# Side-chain changes in an antibody Fv directed at a putative Fis-like DNA-binding protein

The target was a putative Fis-like DNA-binding protein from Gammaproteobacteria.

Target sequence: MRRPTLQQSVEEAVNEYLDIMEDQPVRDLYEMVISQVEPSLLNCVKKHNRDNQSQMAIMLGINRATLRKKLRKYSLL

Starting Fv, numbered sequentially along each chain: VH: QVQLVQSGAEVKKPGASVKVSCKASGYTRTVAIINWVRQAPGQGLEWMGEINLLIRKAYYDEKFQGRVTMTRDTSISTAYMELSRLRSDDTAVYYCARRDLGPGYFEEYWGQGTTVTVSS VL: DIQMTQSPSFLSASVGDRVTITCRASQSIGKLVAWYQQKPEKAPKRLIYKASNLESGVPSRFSGSGSGTEFTLTISSLQPEDFATYYCQQNKEFPLTFGQGTKLEIK

Folding the sequences together gives this model.
């Protein structure tokens, strides 16, 4: 069996979410997706850079203030 | 099986605030929805709002005019509903209702209710 | 806001009876309605979601039907434990409004 691509994994997750939410209003689907992806990305980058936030920011292509806000959002500080 | 335990009864004066907690015991999923519903004495059920615990986003009935805030703790095992500027007609039993969401997970669990009495 | 109107508001019936409770939505909600049972001094319990899907552990004597603006909850053979107040709730859009309730009492 082939591993799903990142794109396929997102499509599967979104479709599953819409299925389990079918008996109520769906709001903020963008935030749902981002909140499923960003912590995993940040954890991988954090581990790879031994928690060096300057290097993490460079690798992610975002400024340090933005990185700190995201880390705080997910309780990864 | 998830069980929901709410904080104890409260007696408040008009103008005060009340914060009701709703703690899930047992295994919980990170994708969960909490609805807050109240019931005045002898009255029907009144939906107050819903919080999506994954993204910490809440949706309120506008009739509370910014007096209600729904939050959760960092462990996502406990949800809170705070109602400010209390009036006598806020006297009610306040319920939380939780649904942990995932494949094959459609059950809804209710807390035991929290009686809030607003009187001078 | 979508208003939900239940009828009847009060129903008296005997054990073994078939009863039907109706709920009308002020606009089409598809099948996005839930039915709840509440006994005195207890939390509500969801019986049915999406108009006709039985919640786990709910006896098969309970059934739901309808689409659009008209919905029914039916109990095919009333049992002593079924005497309670019943509520419908629309799940189409916020606020997720309840009907005013139907009190089912023993005759």
């Amino acid at each position: 069996m082939r591993r799903p691509t990142l794109q396929q994994s997102v499509e599967e997750a979104v479709n599953e979410y819409l299925d389990i939410m079918e008996d109520q209003p769906v709001r903020d689907l963008y935030e749902m997706v981002i909140s499923q992806v960003e912590p995993s990305l940040l954890n991988c980058v954090k581990k790879h850079n031994r928690d060096n936030q300057s290097q993490m920011a460079i690798m992610l292509g975002i400024n340090r203030a933005t990185l700190r806000k995201k880390l705080r959002k997910y309780s990864l500080l | 099986q998830v069980q929901l335990v709410q904080s104890g009864a409260e007696v408040k004066k008009p103008g005060a605030s009340v914060k009701v907690s709703c703690k899930a015991s047992g295994y919980t999923r990170t994708v969960a929805i909490i609805n807050w519903v109240r019931q005045a004495p002898g009255q029907g059920l009144e939906w107050m709002g819903e919080i999506n615990l994954l993204i910490r986003k809440a949706y309120y009935d506008e009739k509370f005019q910014g007096r209600v805030t729904m939050t959760r703790d960092t462990s996502i095992s406990t949800a809170y509903m705070e109602l400010s500027r209390l009036r006598s007609d806020d006297t009610a039993v306040y319920y939380c209702a939780r649904r942990d969401l995932g494949p094959g997970y459609f059950e809804e669990y209710w807390g035991q209710g929290t009686t809030v009495t607003v009187s001078s | 806001d979508i208003q939900m109107t239940q009828s009847p508001s009060f129903l008296s019936a005997s054990v073994g009876d078939r009863v039907t409770i109706t709920c009308r939505a002020s606009q089409s909600i598809g099948k996005l309605v839930a039915w709840y049972q509440q006994k005195p001094e207890k939390a509500p319990k969801r019986l049915i979601y999406k108009a006709s899907n039985l919640e786990s552990g709910v006896p098969s004597r309970f059934s739901g039907s309808g689409s659009g603006t008209e919905f029914t909850l039916t109990i095919s053979s009333l049992q002593p434990e079924d005497f309670a107040t019943y509520y419908c709730q629309q799940n189409k859009e916020f606020p997720l409004t309840f009907g005013q309730g139907t009190k089912l009492e023993i005759k």

All structures and outcomes came from computed predictions of the complex, and none was measured.

## Heavy-chain R56D

The heavy-chain R56D change was predicted to leave the stability of the complex essentially unchanged. Arg56, in CDR-H2, had only grazed target Lys73, and the aspartate formed no persistent contact. Elsewhere, heavy-chain Leu54 and Ile55 gained packing against target Ser35 and Asp28, respectively, while heavy-chain Ile33 and Leu101 lost theirs against target Met21 and Ile20. Tolerance of a charge reversal suggested that charge at this position mattered little. The starting design remained the running best.

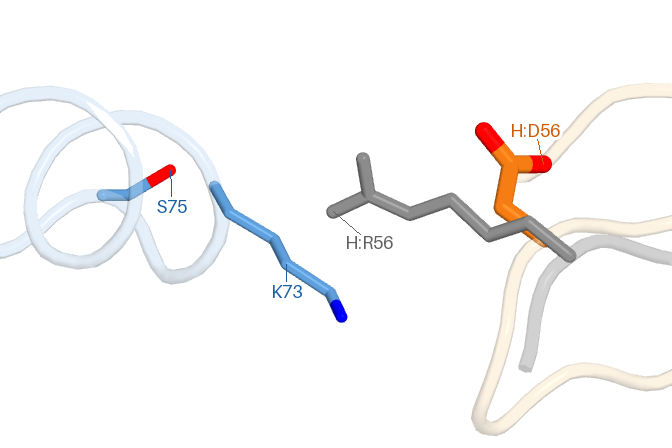
Heavy-chain R56D is shown with the old side chain in gray, the new one in orange, and target Lys73 and Ser75 in blue. In every panel, a dashed line is a polar contact in that particular model; a bond that most other predictions lack is treated as absent in the text.

## Light-chain N91Y

In predicted binding, the light-chain N91Y variant fell far short of the running best. Asn91, in CDR-L3, had lain in light contact with target Asp23, Gln24 and Pro25. With tyrosine there, the Fv could not be placed reliably on the target. One plausible reading was that the space beside this target loop suited a compact amide better than a bulky phenol ring. The change was not kept.

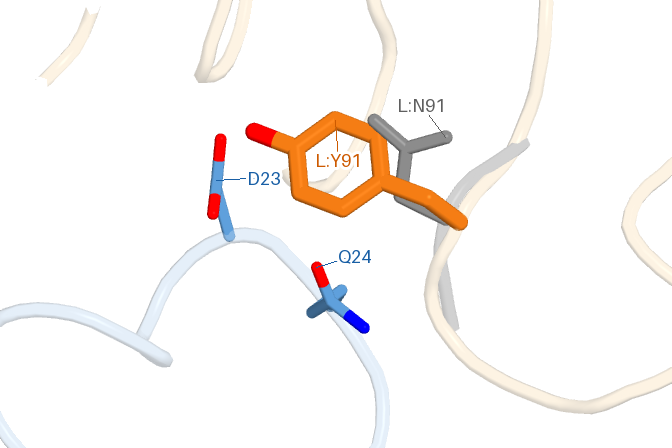
Light-chain N91Y is laid onto the earlier design's pose beside target Asp23 and Gln24.

## Light-chain F94S

Judged against the running best, light-chain F94S conferred greatly diminished predicted binding. Phe94 of CDR-L3 had rested against target Pro25 and Arg27, whereas the serine variant yielded no dependable model of the complex. A phenyl ring offers a broad face to both a proline ring and the long side chain of arginine, and a small polar serine probably could not replace that surface. Phe94 was retained.

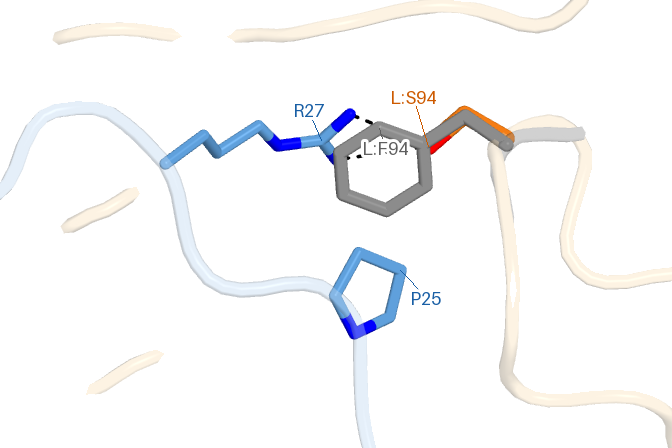
Light-chain F94S is shown with target Pro25 and Arg27.

## Light-chain F94L

The light-chain F94L mutant was expected to bind much less avidly than the running best. Leucine preserved the hydrophobic character of the residue that had met target Pro25 and Arg27, yet its binding arrangement was also uncertain. Together with the serine result, this implied that hydrophobicity alone was insufficient and that the size or flatness of the ring mattered. The variant was set aside.

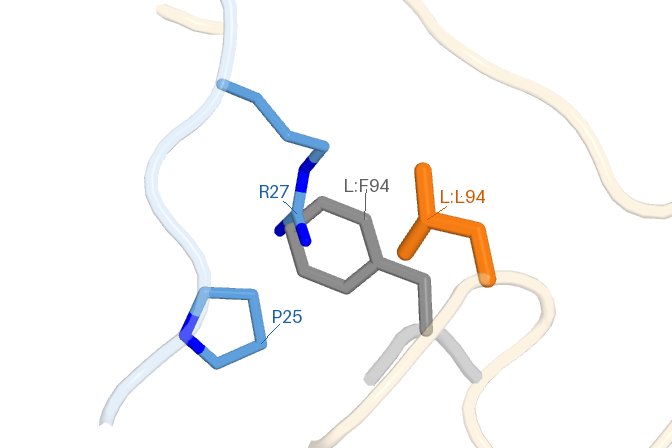
Light-chain F94L is shown with target Pro25 and Arg27.

## Heavy-chain K57P

In the heavy-chain K57P variant, modelled recognition of the target was far poorer than in the running best. Lys57 of CDR-H2 had lain against target Asp28, and no trustworthy contacts could be assigned to its replacement. Proline removed a long, positively charged side chain from beside an acidic residue, and it also eliminated the backbone amide hydrogen and restricted the loop. Any of these effects could have been responsible. Lys57 stayed in place.

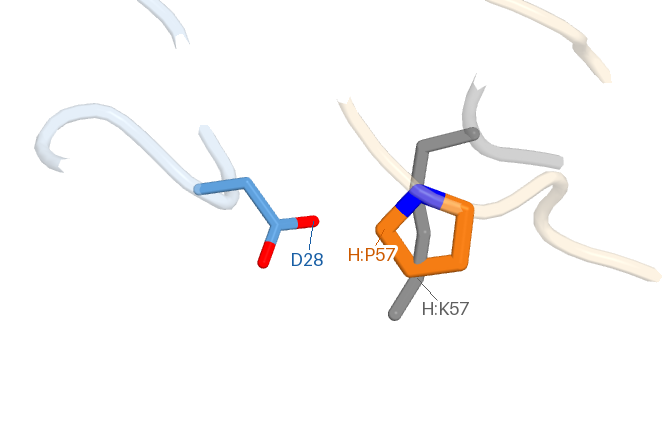
Heavy-chain K57P is laid onto the earlier design's pose beside target Asp28.

## Heavy-chain I55R

The heavy-chain I55R change was computed to destabilize the complex relative to the running best. Ile55, in CDR-H2, had packed against Glu31 in a target helix. Although arginine could in principle pair with that glutamate, no well-defined complex emerged to support such a pairing. The original contact therefore seemed to depend on nonpolar packing, for which a complementary charge was an inadequate substitute. The change was discarded.

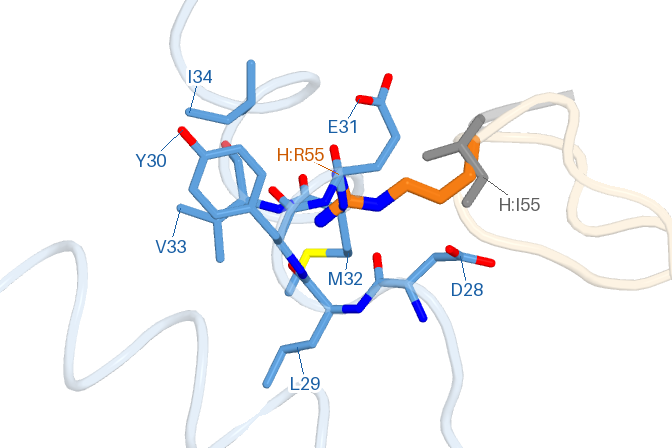
Heavy-chain I55R is laid onto the earlier design's pose beside the target segment from Asp28 to Ile34.

## Heavy-chain I55A + light-chain K92R

The variant combining heavy-chain I55A + light-chain K92R underperformed the running best by a wide margin in predicted binding. Alanine removed most of the side chain that had met target Glu31, while arginine preserved the charge of a CDR-L3 lysine that had only brushed target Pro25. Neither new residue could be located confidently against the target. The truncation was the likelier cause on chemical grounds, but the changes were not tested separately, and neither was carried forward.

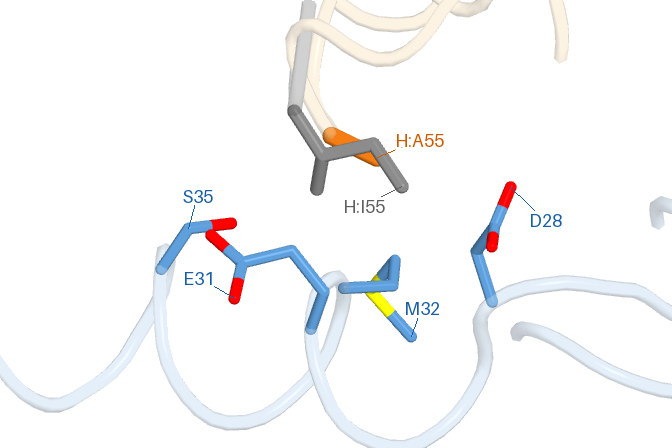
Heavy-chain I55A is shown with target Asp28, Glu31, Met32 and Ser35.

## Heavy-chain I55T

Compared with the running best, heavy-chain I55T sharply diminished computed binding. Threonine kept the β-branched shape of isoleucine but brought a shorter, more polar side chain to the position facing target Glu31, and the complex was no longer modelled with confidence. Branching alone thus appeared insufficient. A need for nonpolar reach would also fit the alanine-containing variant and the milder penalty for arginine, which has a long aliphatic stem. Ile55 was retained.

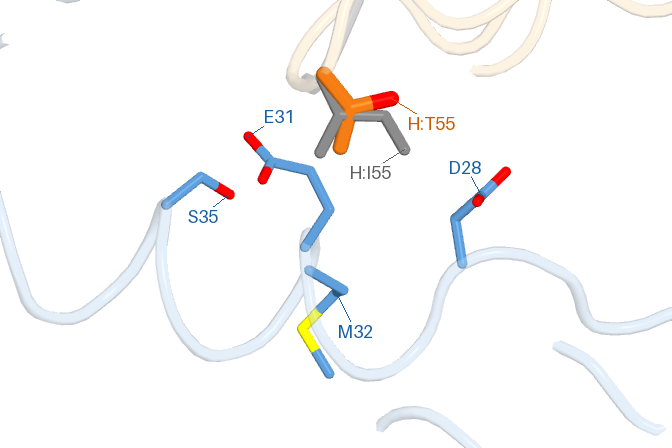
Heavy-chain I55T is laid onto the earlier design's pose beside target Asp28, Glu31, Met32 and Ser35.

## Heavy-chain R99N

The heavy-chain R99N mutant was predicted to bind far less avidly than the running best. Arg99 of CDR-H3 had formed a salt bridge with target Asp23 and a hydrogen bond to target Gln24, whereas the asparagine variant had no reliable placement. Asparagine can form hydrogen bonds, but it presumably lacked the length and charge needed to engage this acidic loop. The starting design was still the running best.

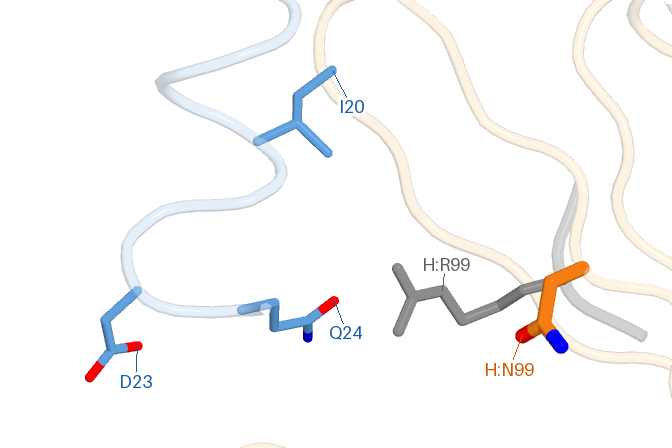
Heavy-chain R99N is shown with target Ile20, Asp23 and Gln24.

## Heavy-chain G102I

In the heavy-chain G102I variant, predicted recognition of the target improved over the running best. Like the glycine before it, the CDR-H3 isoleucine made only glancing contact with target Ile20. Its neighbours gained packing, however: heavy-chain Pro103 against target Ile20, and heavy-chain Phe106 against target Asp23. Meanwhile, heavy-chain Leu54 lost contact with target Gln36, and heavy-chain Arg99 lost its hydrogen bond to target Gln24. Replacing a flexible glycine may have favored a loop conformation that presented the neighbouring rings to the target. This variant became the running best.

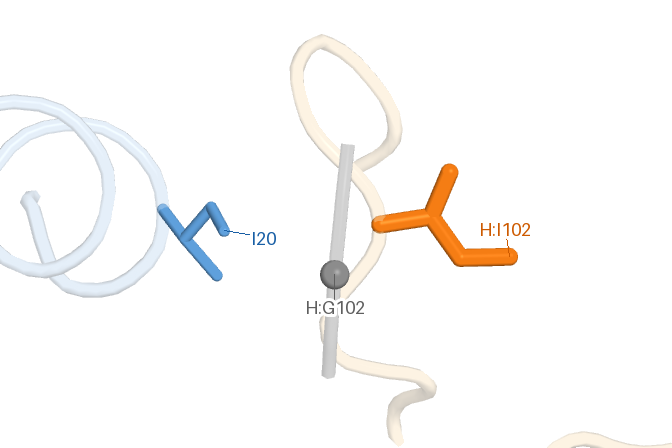
Heavy-chain G102I is shown with target Ile20.

## Heavy-chain R56P

Added to the G102I design, heavy-chain R56P was predicted to stabilize the complex. Neither arginine nor proline touched the target consistently, but the surrounding CDR-H2 residues engaged it more fully. Backbone hydrogen bonds appeared between heavy-chain Leu54 and target Gln36 and between heavy-chain Ile55 and target Ser35, and heavy-chain Tyr59 gained packing against target Asp28. Since aspartate here had been neutral in the starting design, the benefit more probably arose from proline's constraint on the backbone than from removal of the positive charge. R56P was carried forward with G102I.

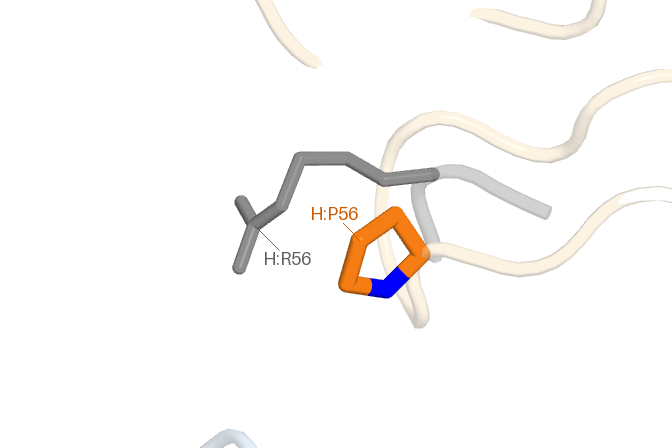
Heavy-chain R56P is shown with no target residue close enough to be drawn.

## Light-chain F94R

The light-chain F94R variant markedly underperformed the running best in modelled binding. The packing of Phe94 against target Pro25 and Arg27 gave way to a complex too uncertain to interpret. Arginine would have placed a positive charge near target Arg27, but repulsion could not account for the earlier results with serine and leucine. Loss of the aromatic ring was the simplest explanation common to all three. The change was not adopted.

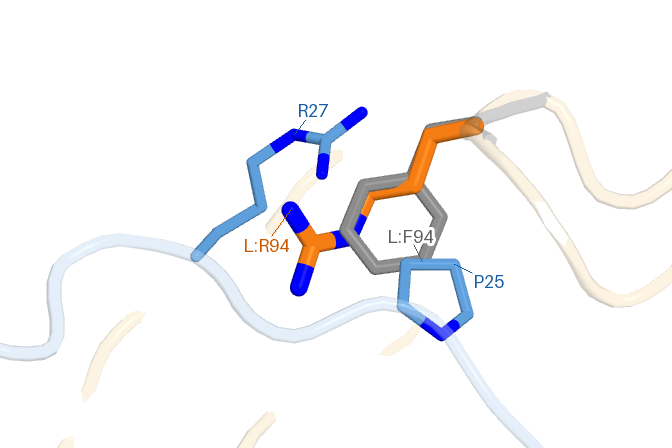
Light-chain F94R is laid onto the earlier design's pose beside target Pro25 and Arg27.

## Heavy-chain P103R

Judged against the running best, heavy-chain P103R conferred much weaker predicted binding. Pro103 of CDR-H3 had sat against Glu16 and Ile20, a turn apart on a target helix. Despite the acidic side chain nearby, the arginine variant found no convincing binding arrangement. Proline probably supplied both a compact packing surface and a restraint on the loop, neither of which a long, flexible side chain would reproduce. Pro103 was kept.

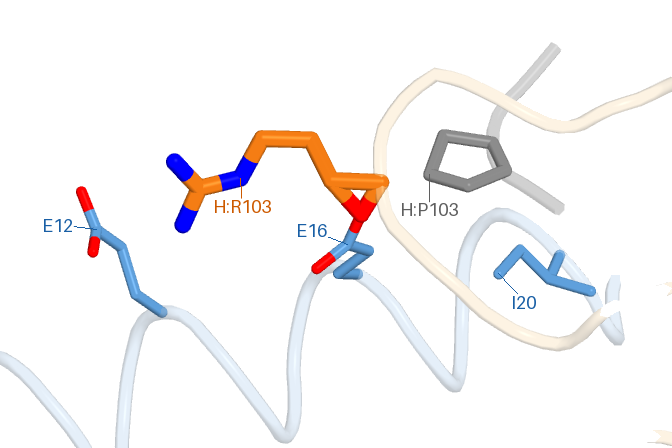
Heavy-chain P103R is shown with target Glu12, Glu16 and Ile20.

## Heavy-chain A58P + light-chain E55L

The heavy-chain A58P + light-chain E55L mutant was expected to bind more avidly than the running best. In CDR-H2, Ala58 had made no sustained contact, and Pro58 only skimmed target Arg27. Light-chain position 55, in CDR-L2, lacked a stable target contact as either glutamate or leucine.

The main differences lay elsewhere. Heavy-chain Glu50 gained packing and a salt bridge with target Arg27, and heavy-chain Ile55 also settled against that arginine. In exchange, the backbone hydrogen bonds to target Ser35 and Gln36 disappeared, as did the packing of heavy-chain Lys57 against target Asp28. The proline may have reshaped CDR-H2 around target Arg27, while the leucine removed a negative charge from a binder facing an acidic surface. Neither change was tested alone, so the credit could not be divided. Both entered the running best.

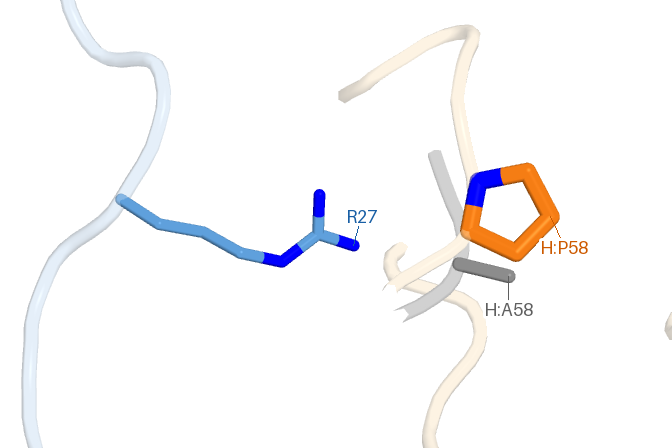
Heavy-chain A58P is shown with target Arg27.

## Light-chain N91Y in a different background

When light-chain N91Y was introduced into this design, computed recognition of the target was far poorer than in the running best. Asn91 now packed against target Gln24, and the tyrosine did likewise. Heavy-chain Arg99 recovered its hydrogen bond to target Gln24, but light-chain Arg46 lost its salt bridge with target Asp23. Packing was also lost between light-chain Lys50 and target Glu22 and between heavy-chain Pro103 and target Glu16. The larger ring apparently fitted only at the expense of surrounding contacts, consistent with its effect in the starting design. Asn91 was retained.

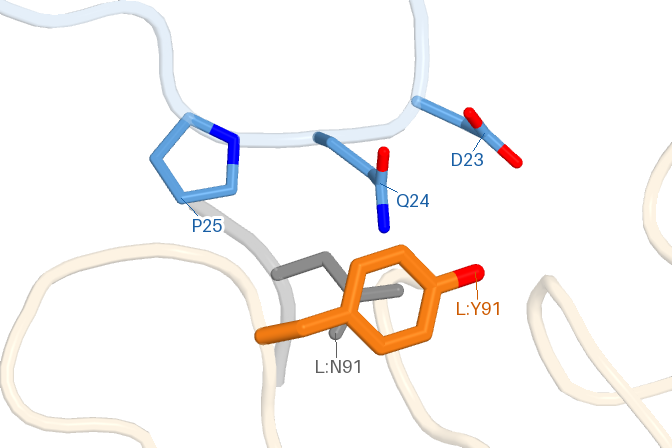
Light-chain N91Y is shown with target Asp23, Gln24 and Pro25.

## Heavy-chain I55T + L101F

Heavy-chain I55T + L101F was predicted to destabilize the complex severely relative to the running best. Ile55 had by now spanned target Arg27, Asp28 and Met32, whereas threonine reached only Met32. In CDR-H3, Phe101 kept the leucine's contact with target Ile20 and added target Met21. Heavy-chain Arg99 regained its hydrogen bond to target Gln24, but heavy-chain Leu54 lost its packing against target Tyr17, as did heavy-chain Phe106 against target Glu22 and Asp23. Because I55T alone had been strongly unfavorable earlier, it could have explained the decline, leaving the effect of L101F unresolved. Neither change was kept.

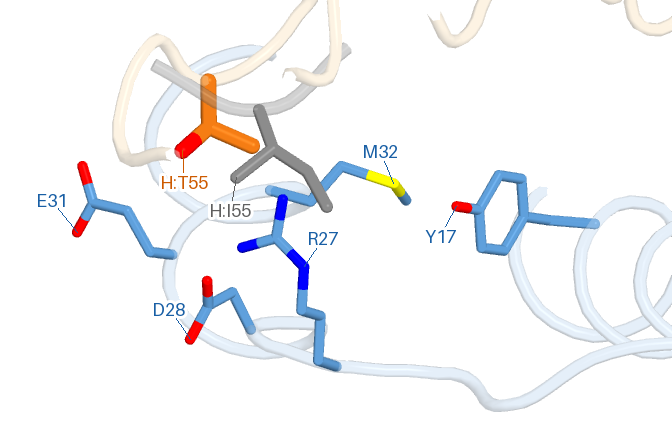
Heavy-chain I55T is shown with target Tyr17, Arg27, Asp28, Glu31 and Met32.

## Heavy-chain P103E + light-chain F94S

In predicted binding, the heavy-chain P103E + light-chain F94S variant trailed the running best by a large margin. It replaced both the proline that lay against target Glu16 and Ile20 and the ring that covered target Pro25 and Arg27, and no credible model of the new contacts was obtained. Glutamate might have been repelled by target Glu16, or might simply have lacked proline's shape, as arginine had. However, F94S alone had already carried a large penalty, so the contribution of P103E could not be established. The running best was unchanged.

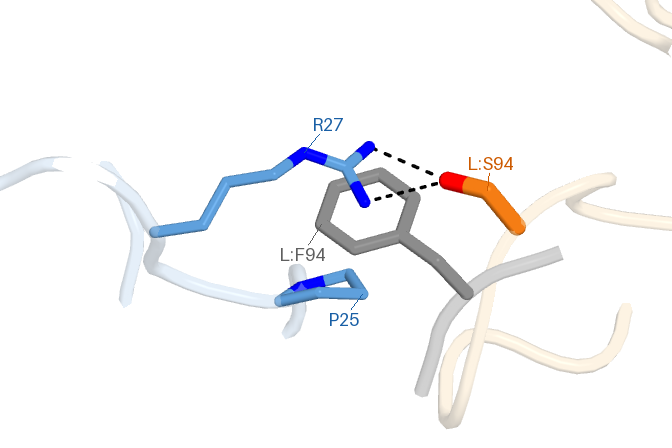
Light-chain F94S is shown with target Pro25 and Arg27.

## Heavy-chain R56P + A58P + G102I with light-chain E55L

The best design overall combined heavy-chain R56P + A58P + G102I with light-chain E55L. It ranked far above the starting design in predicted binding, although its interface was modelled with only moderate confidence.

Final sequence: VH: QVQLVQSGAEVKKPGASVKVSCKASGYTRTVAIINWVRQAPGQGLEWMGEINLLIPKPYYDEKFQGRVTMTRDTSISTAYMELSRLRSDDTAVYYCARRDLIPGYFEEYWGQGTTVTVSS VL: DIQMTQSPSFLSASVGDRVTITCRASQSIGKLVAWYQQKPEKAPKRLIYKASNLLSGVPSRFSGSGSGTEFTLTISSLQPEDFATYYCQQNKEFPLTFGQGTKLEIK

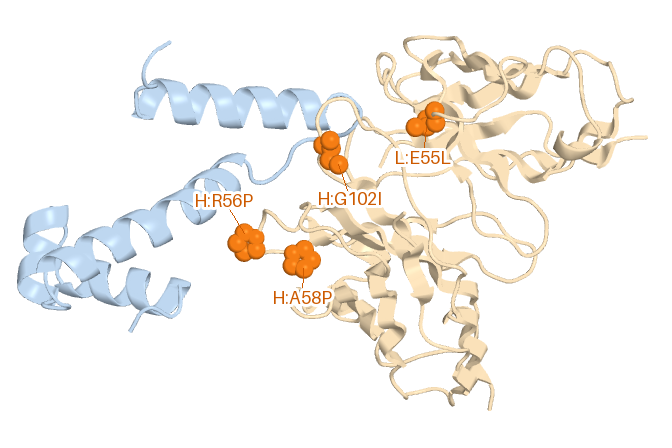
The whole final complex is shown with the target in pale blue, the binder in pale orange, and the side chains that differ from the start as orange spheres.

## What the predictions favored

The predictions favored basic side chains around the target's acidic loop: heavy-chain Arg99 and light-chain framework Arg46 paired with target Asp23, and light-chain Lys50 with target Glu22. Heavy-chain Phe106 and light-chain Leu32 supplied packing there. Further along the loop, a compact light-chain Asn91 suited target Gln24, and an aromatic light-chain Phe94 covered target Pro25 and Arg27. That arginine was also met by an acidic heavy-chain Glu50 and the ring of heavy-chain Tyr59.

Against the target helices, the preferred surface was largely nonpolar. Heavy-chain Leu54 and Ile55 lay against target Met32, heavy-chain Leu101 and Pro103 against target Ile20, and heavy-chain Ile33 against target Met21, while heavy-chain Asn52 added a hydrogen bond to target Tyr17. Several of these positions were never varied, so their roles rested on modelled contacts alone.

The favored changes made little direct contact and may have acted largely through loop shape: isoleucine at heavy-chain 102, proline at heavy-chain 56 (which met target Glu31 in the final model), and the pair of heavy-chain Pro58 and light-chain Leu55. Proline was not favored everywhere, as heavy-chain K57P showed. The predictions also argued against shortening or adding polarity to heavy-chain Ile55, replacing heavy-chain Arg99 with a short neutral residue or Pro103 with a long charged one, placing a bulky ring at light-chain 91, and removing the aromatic ring at light-chain 94.